# Substitutions in a minibinder against ribosomal protein bL21

The target is large ribosomal subunit protein bL21 from Planctomycetota. All structures and outcomes here come from computation, and none is measured.

Target sequence: MYAIFEDSGSQLKAEVGAVLTVDLRALPTGAKTVTFDRVLMVGGESGLKIGTPYVSGAVVTADVLEAEFKDRKVEMIKYKRRKGSRTKQGHRQRYMKVKVSAIQG

Starting minibinder, 87 residues: GLYEIYVALRRVRSSRGQMRILAGIAEDLENGRFSLDEKRRLRRIVSRFRRRMLREGNPELERNKMVVEALLEEILRFIRRAEAAMQ

Backbone model:
Amino acid sequence: MYAIFEDSGSQLKAEVGAVLTVDLRALPTGAKTVTFDRVLMVGGESGLKIGTPYVSGAVVTADVLEAEFKDRKVEMIKYKRRKGSRTKQGHRQRYMKVKVSAIQG
Amino acid sequence: GLYEIYVALRRVRSSRGQMRILAGIAEDLENGRFSLDEKRRLRRIVSRFRRRMLREGNPELERNKMVVEALLEEILRFIRRAEAAMQ
């Protein structure tokens, strides 16, 4: 069973055990899990559900691995680099790493 | 029928429209609405559509591209299983 969910305008595929990089969000101190309810699709052997735009009642639950993770922009920036000092300005995008623990769909 | 599906897939210009057509195909497959011959023809129609999508890179289709690809994979997987069971 898998789900495709929306995170900040991007689509991510979730399967139990998958490690995902998602947008940074505020967490209570000591929070261990996050949930994602903007689920666009649920698929696999259990059946198929398509959202309009979201599948009602579908939730992806994930364990927080790293609550704040600085992106290593080197590979993307090298490909997109226009030149110059802008890449030196410390525009480090911060992300969260999570491991999918459950899919309700 | 299959002709209507073929025409619909050729005409559709939005990812939401693609999702609707493909979801309908998947539902009909799960409900046994196609004969084996129809499944073989449907596989060719859907495969042609998938190749066109990969080739063209339409900006309006990039939204929900992951959902559309997943639907195509589910449809083709179902048909391949049905064909293998008849061998």

The starting design lays helix 4 across the target's strands. Binder Met66, Val67, Ala70 and Leu71 cover a largely nonpolar patch that includes target Ile4, Leu12, Leu40, Met41 and Ile50. Binder Asn64 hydrogen bonds to target Gln11, and binder Glu74 to target Tyr2 and the Gly44 backbone. Binder Arg81 forms a salt bridge with target Glu45.

Each mutant alters the baseline, the best binder so far. Its substitutions carry forward only where stated.

## Mutant 1

With methionine 66 to aspartate and leucine 71 to methionine, predicted affinity falls sharply. Binder Met66 lies against target Ile4, Gln11, Leu12 and Lys13, and binder Leu71 against target Met41 and Ile50, but the mutant cannot be placed reliably. Burying aspartate's charge is a plausible cause.

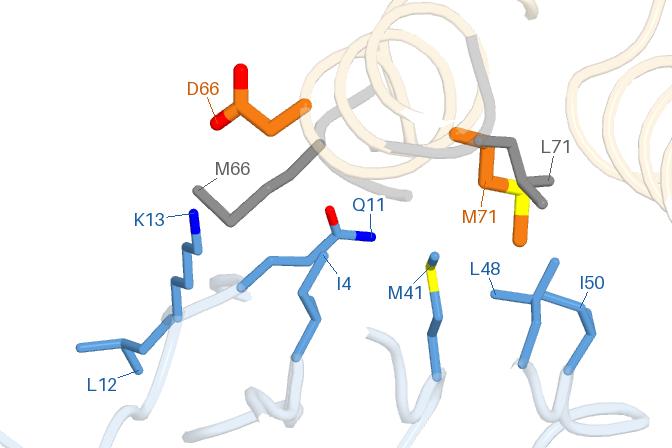
Methionine 66 to aspartate and leucine 71 to methionine on the baseline pose, with old side chains gray, new ones orange and target residues, including Ile4, Met41 and Ile50, blue. Here and below, any dashes link polar atoms that lie close in one sampled model; only those that persist from model to model count as bonds in the text.

## Mutant 2

The form with alanine 23 to serine and asparagine 64 to histidine is predicted to grip more tightly. Binder Ser23 grazes target Ile50 as alanine does, while position 64 trades its hydrogen bond for faint contact with target Gln11 and Leu40. These contacts leave the gain unexplained. Both substitutions enter the baseline.

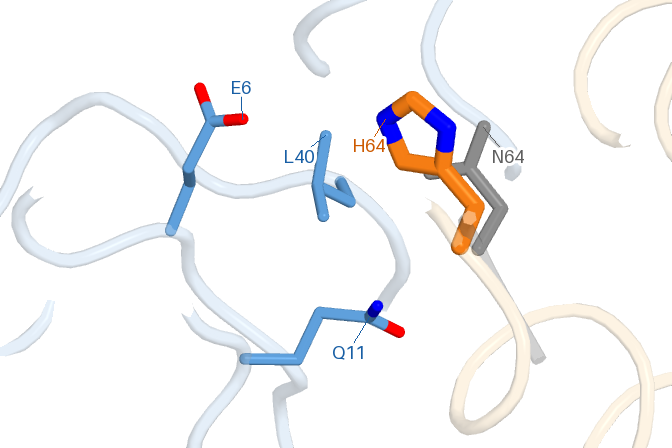
Asparagine 64 to histidine, with target Glu6, Gln11 and Leu40.

## Mutant 3

Once tyrosine 6 and valine 7 are both changed to arginine, the binder is expected to hold about as tightly as the baseline. Neither helix 1 position engages the target before or after, which may explain why the charges are tolerated.

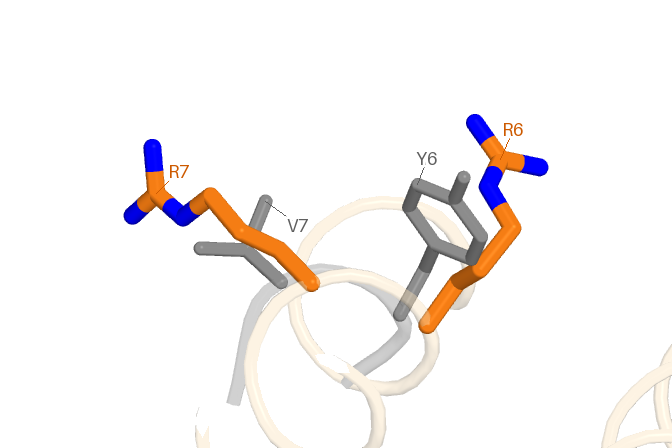
Tyrosine 6 to arginine and valine 7 to arginine, with no target residue nearby.

## Mutant 4

For asparagine 31 to glutamate with leucine 61 to valine, predicted binding deteriorates. These positions, on helices 2 and 4, make no lasting target contact in either form, so the interface offers no explanation.

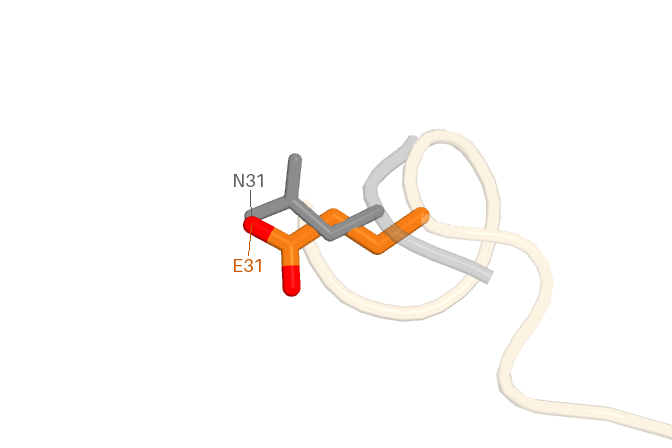
Asparagine 31 to glutamate, with no target residue in range.

## Mutant 5

Changing histidine 64 to tyrosine and valine 67 to isoleucine lowers computed affinity. Binder Val67 meets target Ile4, Leu40 and Met41 and makes a backbone hydrogen bond to Gln11; isoleucine keeps only the Leu40 contact. Binder Tyr64 merely brushes target Gln11. Together, the larger side chains may seat helix 4 less well.

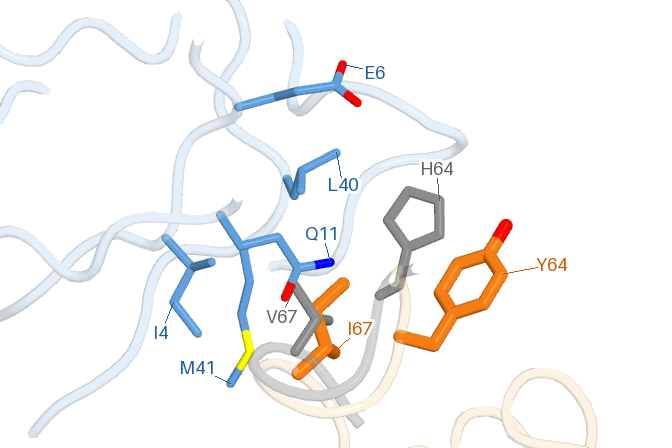
Valine 67 to isoleucine and histidine 64 to tyrosine, with target Ile4, Gln11, Leu40 and Met41.

## Mutant 6

The form with lysine 65 to glutamate and glutamate 74 to aspartate has a far weaker predicted grip. Binder Lys65 only skims target Gln11, whereas binder Glu74 hydrogen bonds to target Tyr2 and rests on Leu48. The mutant's placement is uncertain, but aspartate may be too short to reach these partners.

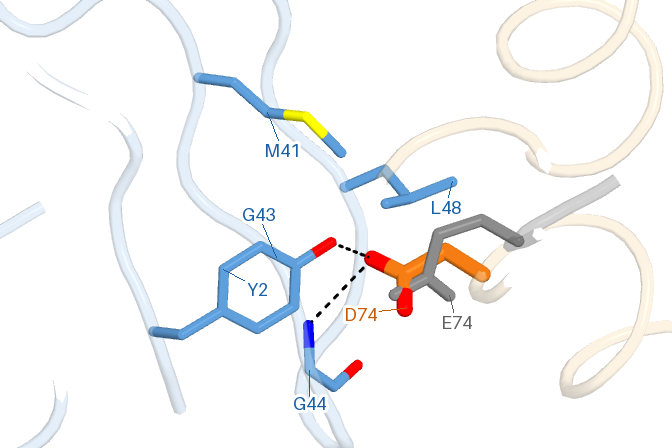
Glutamate 74 to aspartate, with target Tyr2, Gly44 and Leu48.

## Mutant 7

After lysine 39 to alanine and arginine 63 to lysine, the binder is expected to hold far more tightly than the baseline. Position 39, on helix 3, stays off the interface, and position 63 keeps its backbone hydrogen bond to target Gln11. On helix 2, binder Met19 gains contact with target Leu40 and Pro53, and binder Arg20 with target Thr52, although binder Val67 leaves target Ile4. Closer seating of helix 2 may explain the gain. Both substitutions carry forward.

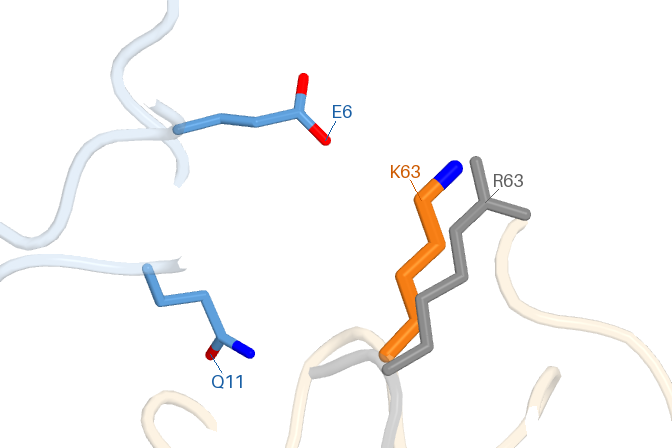
Arginine 63 to lysine, with target Glu6 and Gln11.

## Mutant 8

For glutamate 30 to arginine with glutamate 74 to arginine, modelled binding deteriorates greatly. Binder Arg30 retains the contacts with target Gly47 and Leu48 and adds Lys49. Binder Arg74 still bonds to the target's Gly44 backbone but loses Tyr2. That loss, or the positive charge near target Lys49, could be responsible.

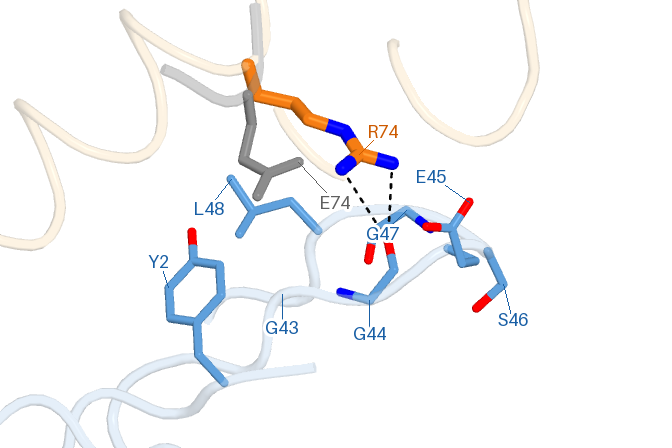
Glutamate 74 to arginine, with target Tyr2, Gly44, Gly47 and Leu48.

## Mutant 9

With alanine 70 to glycine and glutamate 74 to lysine, predicted affinity drops steeply. Glycine scarcely reaches target Tyr2 and Met41, where alanine sits, and lysine loses the hydrogen bond to Tyr2. This suggests that the tyrosine's hydroxyl needs an acceptor, which glutamate supplies and lysine cannot.

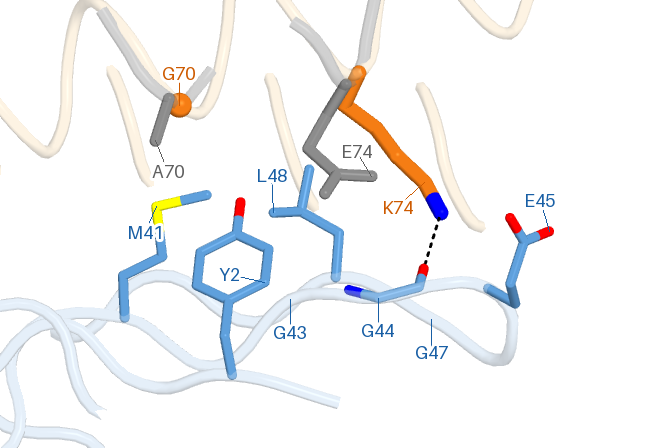
Glutamate 74 to lysine and alanine 70 to glycine, with target Tyr2, Met41 and Gly44.

## Mutant 10

The form with arginine 81 to lysine and methionine 86 to alanine is predicted to grip about as tightly. Either basic side chain at 81 only grazes target Glu45, and position 86 has no steady partner. This end of helix 4 seems to contribute little.

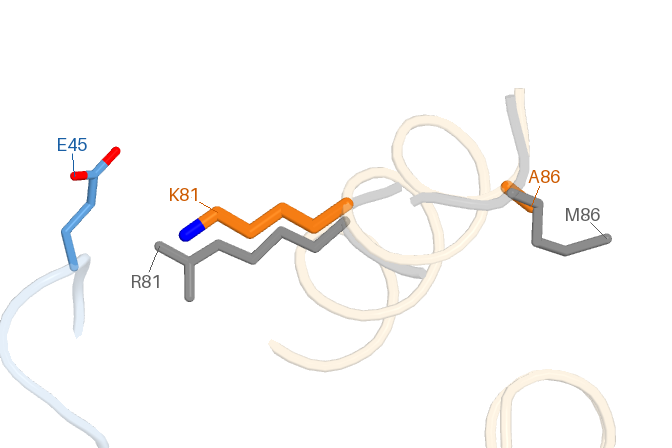
Arginine 81 to lysine and methionine 86 to alanine, with target Glu45.

## Mutant 11

Once tyrosine 3 goes to phenylalanine and valine 67 to isoleucine, the expected grip stays near the baseline's. Position 3 remains off the interface. Binder Ile67 keeps target Leu40, Met41 and Ile50 and adds Ile4. Losses elsewhere, including binder Met66's backbone hydrogen bond to target Gln11, may offset that packing.

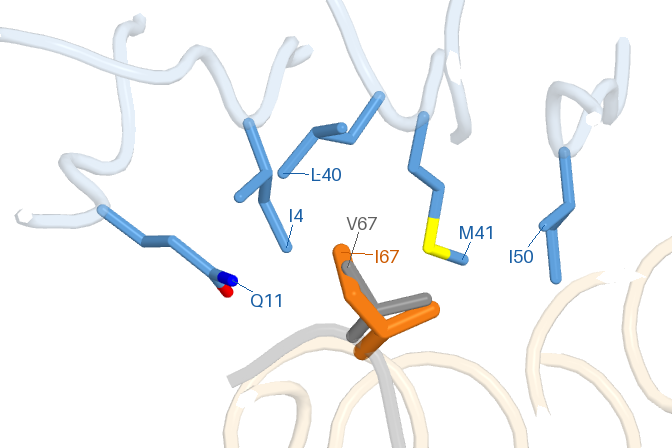
Valine 67 to isoleucine, with target Ile4, Leu40, Met41 and Ile50.

## Mutant 12

For lysine 63 to arginine with arginine 81 to lysine, predicted binding is essentially unchanged. Binder Arg63 keeps the backbone bond to target Gln11 and gains a salt bridge with Glu6, perhaps countered by repulsion from target Arg38. Position 81 loses its faint contact. Lysine at 63 thus seems unnecessary for mutant 7's gain.

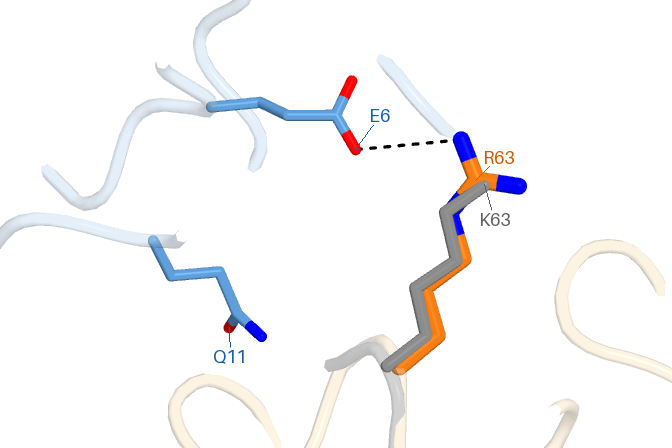
Lysine 63 to arginine, with target Glu6 and Gln11.

## Mutant 13

Changing glutamate 30 to methionine and alanine 70 to tyrosine leaves computed affinity about level. Binder Met30 still lies on target Gly47 and Leu48 but lacks glutamate's hydrogen bond. Binder Tyr70 keeps target Tyr2 and Met41 and reaches Ile4 and Lys13, so this position appears to have room.

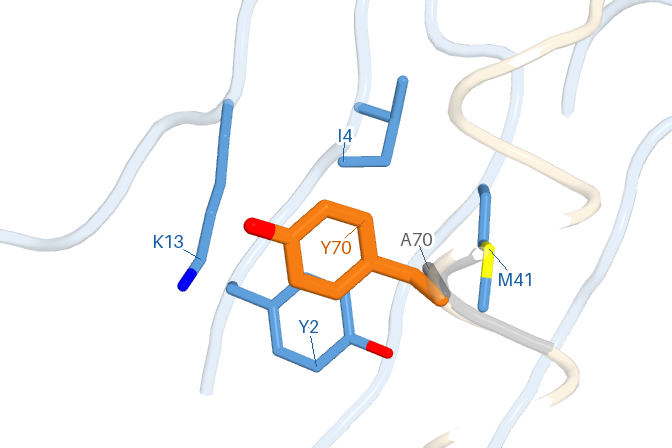
Alanine 70 to tyrosine, with target Tyr2, Ile4, Lys13 and Met41.

## Mutant 14

The form with serine 23 to alanine and arginine 81 to lysine has much the same predicted grip. Binder Ala23 stays against target Ile50 without serine's hydrogen bond to its backbone, and binder Lys81 drifts from target Glu45. Neither lost interaction appears essential.

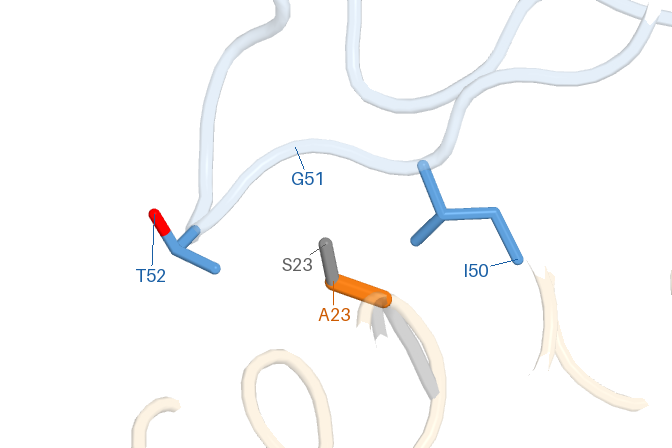
Serine 23 to alanine, with target Ile50, Gly51 and Thr52.

## Mutant 15

After alanine 26 to glutamine and leucine 71 to glutamate, the binder is expected to hold far more loosely. Both original side chains sit against target Ile50, and the alanine also meets Leu48. No dependable pose emerges for the mutant, plausibly because polar groups would shed water against a greasy surface without finding partners.

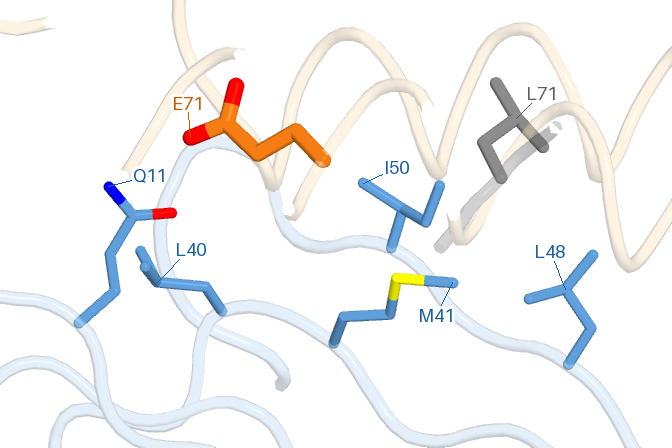
Leucine 71 to glutamate on the baseline pose, with target Met41, Leu48 and Ile50.

## Mutant 16

For serine 23 to alanine with histidine 64 to asparagine, modelled binding stays much the same. Position 23 loses its hydrogen bond to target Ile50, while position 64 exchanges packing on target Leu40 for a hydrogen bond to Gln11. Mutant 2's substitutions seem dispensable in this baseline.

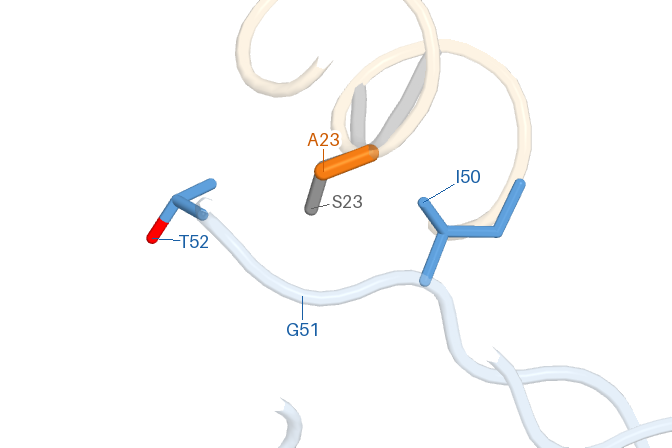
Serine 23 to alanine, beside target Ile50, Gly51 and Thr52.

## Mutant 17

With histidine 64 to asparagine and arginine 81 to glutamate, predicted affinity holds roughly steady. Position 64 again swaps target Leu40 for Gln11. Binder Glu81 gives up only a glancing contact with target Glu45, which may be why the charge reversal is tolerated.

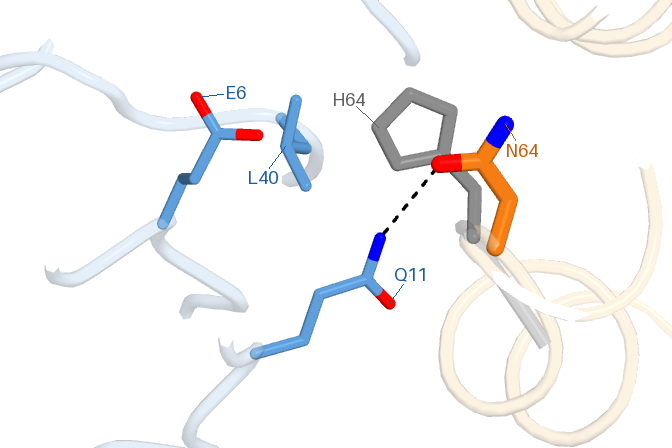
Histidine 64 to asparagine, with target Glu6, Gln11 and Leu40.

## Mutant 18

The form with alanine 26 to aspartate and alanine 70 to leucine is predicted to grip far less tightly. Binder Asp26 puts a charge against nonpolar target Leu48 and Ile50. Binder Leu70 keeps target Tyr2 and Met41 and adds Ile4. Since position 70 accommodates tyrosine in mutant 13, aspartate is the likelier cause.

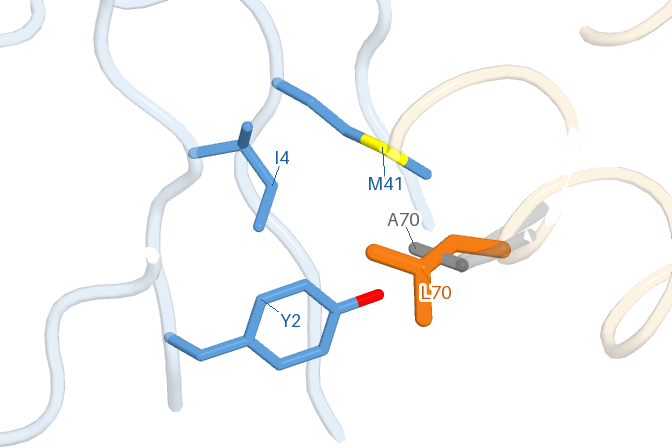
Alanine 70 to leucine, with target Tyr2, Ile4 and Met41.

## Mutant 19

Once histidine 64 goes to asparagine and alanine 70 to glycine, the expected grip about matches the baseline's. Binder Asn64 leaves target Leu40 to bond with Gln11, and binder Gly70 only skims target Tyr2 and Met41. Tolerance of glycine here points to binder Lys74 as the main problem in mutant 9.

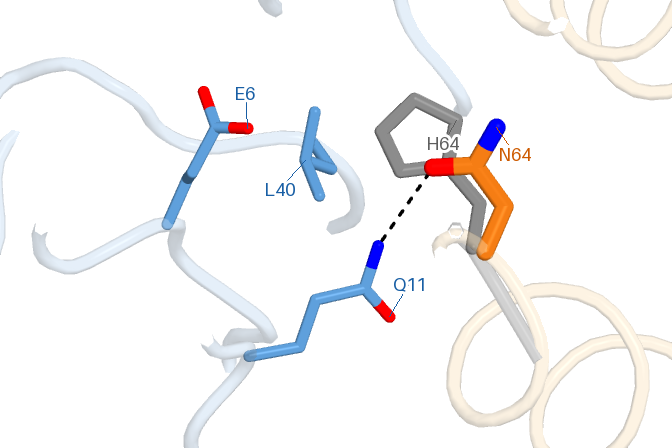
Histidine 64 to asparagine, beside target Glu6, Gln11 and Leu40.

## The final design and the target's preferences

The best design is mutant 7, with a confidently modelled interface and far better predicted binding than the start. It carries alanine 23 to serine, lysine 39 to alanine, arginine 63 to lysine and asparagine 64 to histidine.

Final sequence: GLYEIYVALRRVRSSRGQMRILSGIAEDLENGRFSLDEARRLRRIVSRFRRRMLREGNPELEKHKMVVEALLEEILRFIRRAEAAMQ

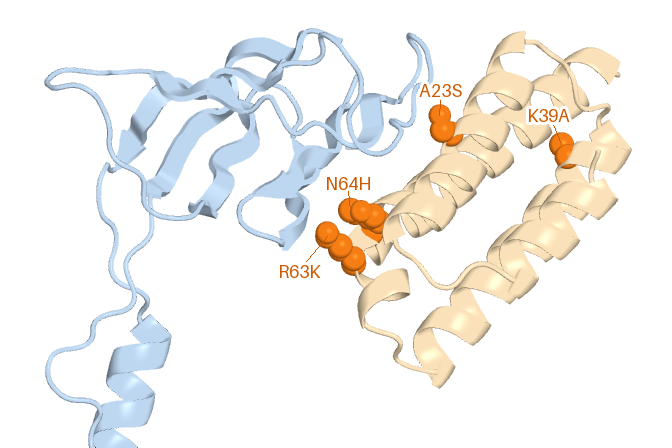
The final complex, with the target pale blue, the binder pale orange and side chains that differ from the start as orange spheres.

The predictions favor a nonpolar face built from two helices. On binder helix 4, Met66, Val67, Ala70 and Leu71 cover the target's patch around Ile4, Leu40, Met41 and Ile50. On binder helix 2, Met19, Leu22, Ser23, Ala26, Leu29 and Glu30 line the target loop from Gly47 to Pro53. Beside this face, glutamate is preferred at binder position 74, apparently for its reach and its hydrogen bond to target Tyr2.

Binder position 23 accepts serine or alanine, 63 lysine or arginine, and 64 histidine or asparagine. Position 70 can vary in size, and 81 in charge. Because the substitutions come in pairs, individual blame is inferred, but the predictions argue against aspartate or glutamine at 26, acidic side chains at 66 or 71, and aspartate, lysine or arginine at 74.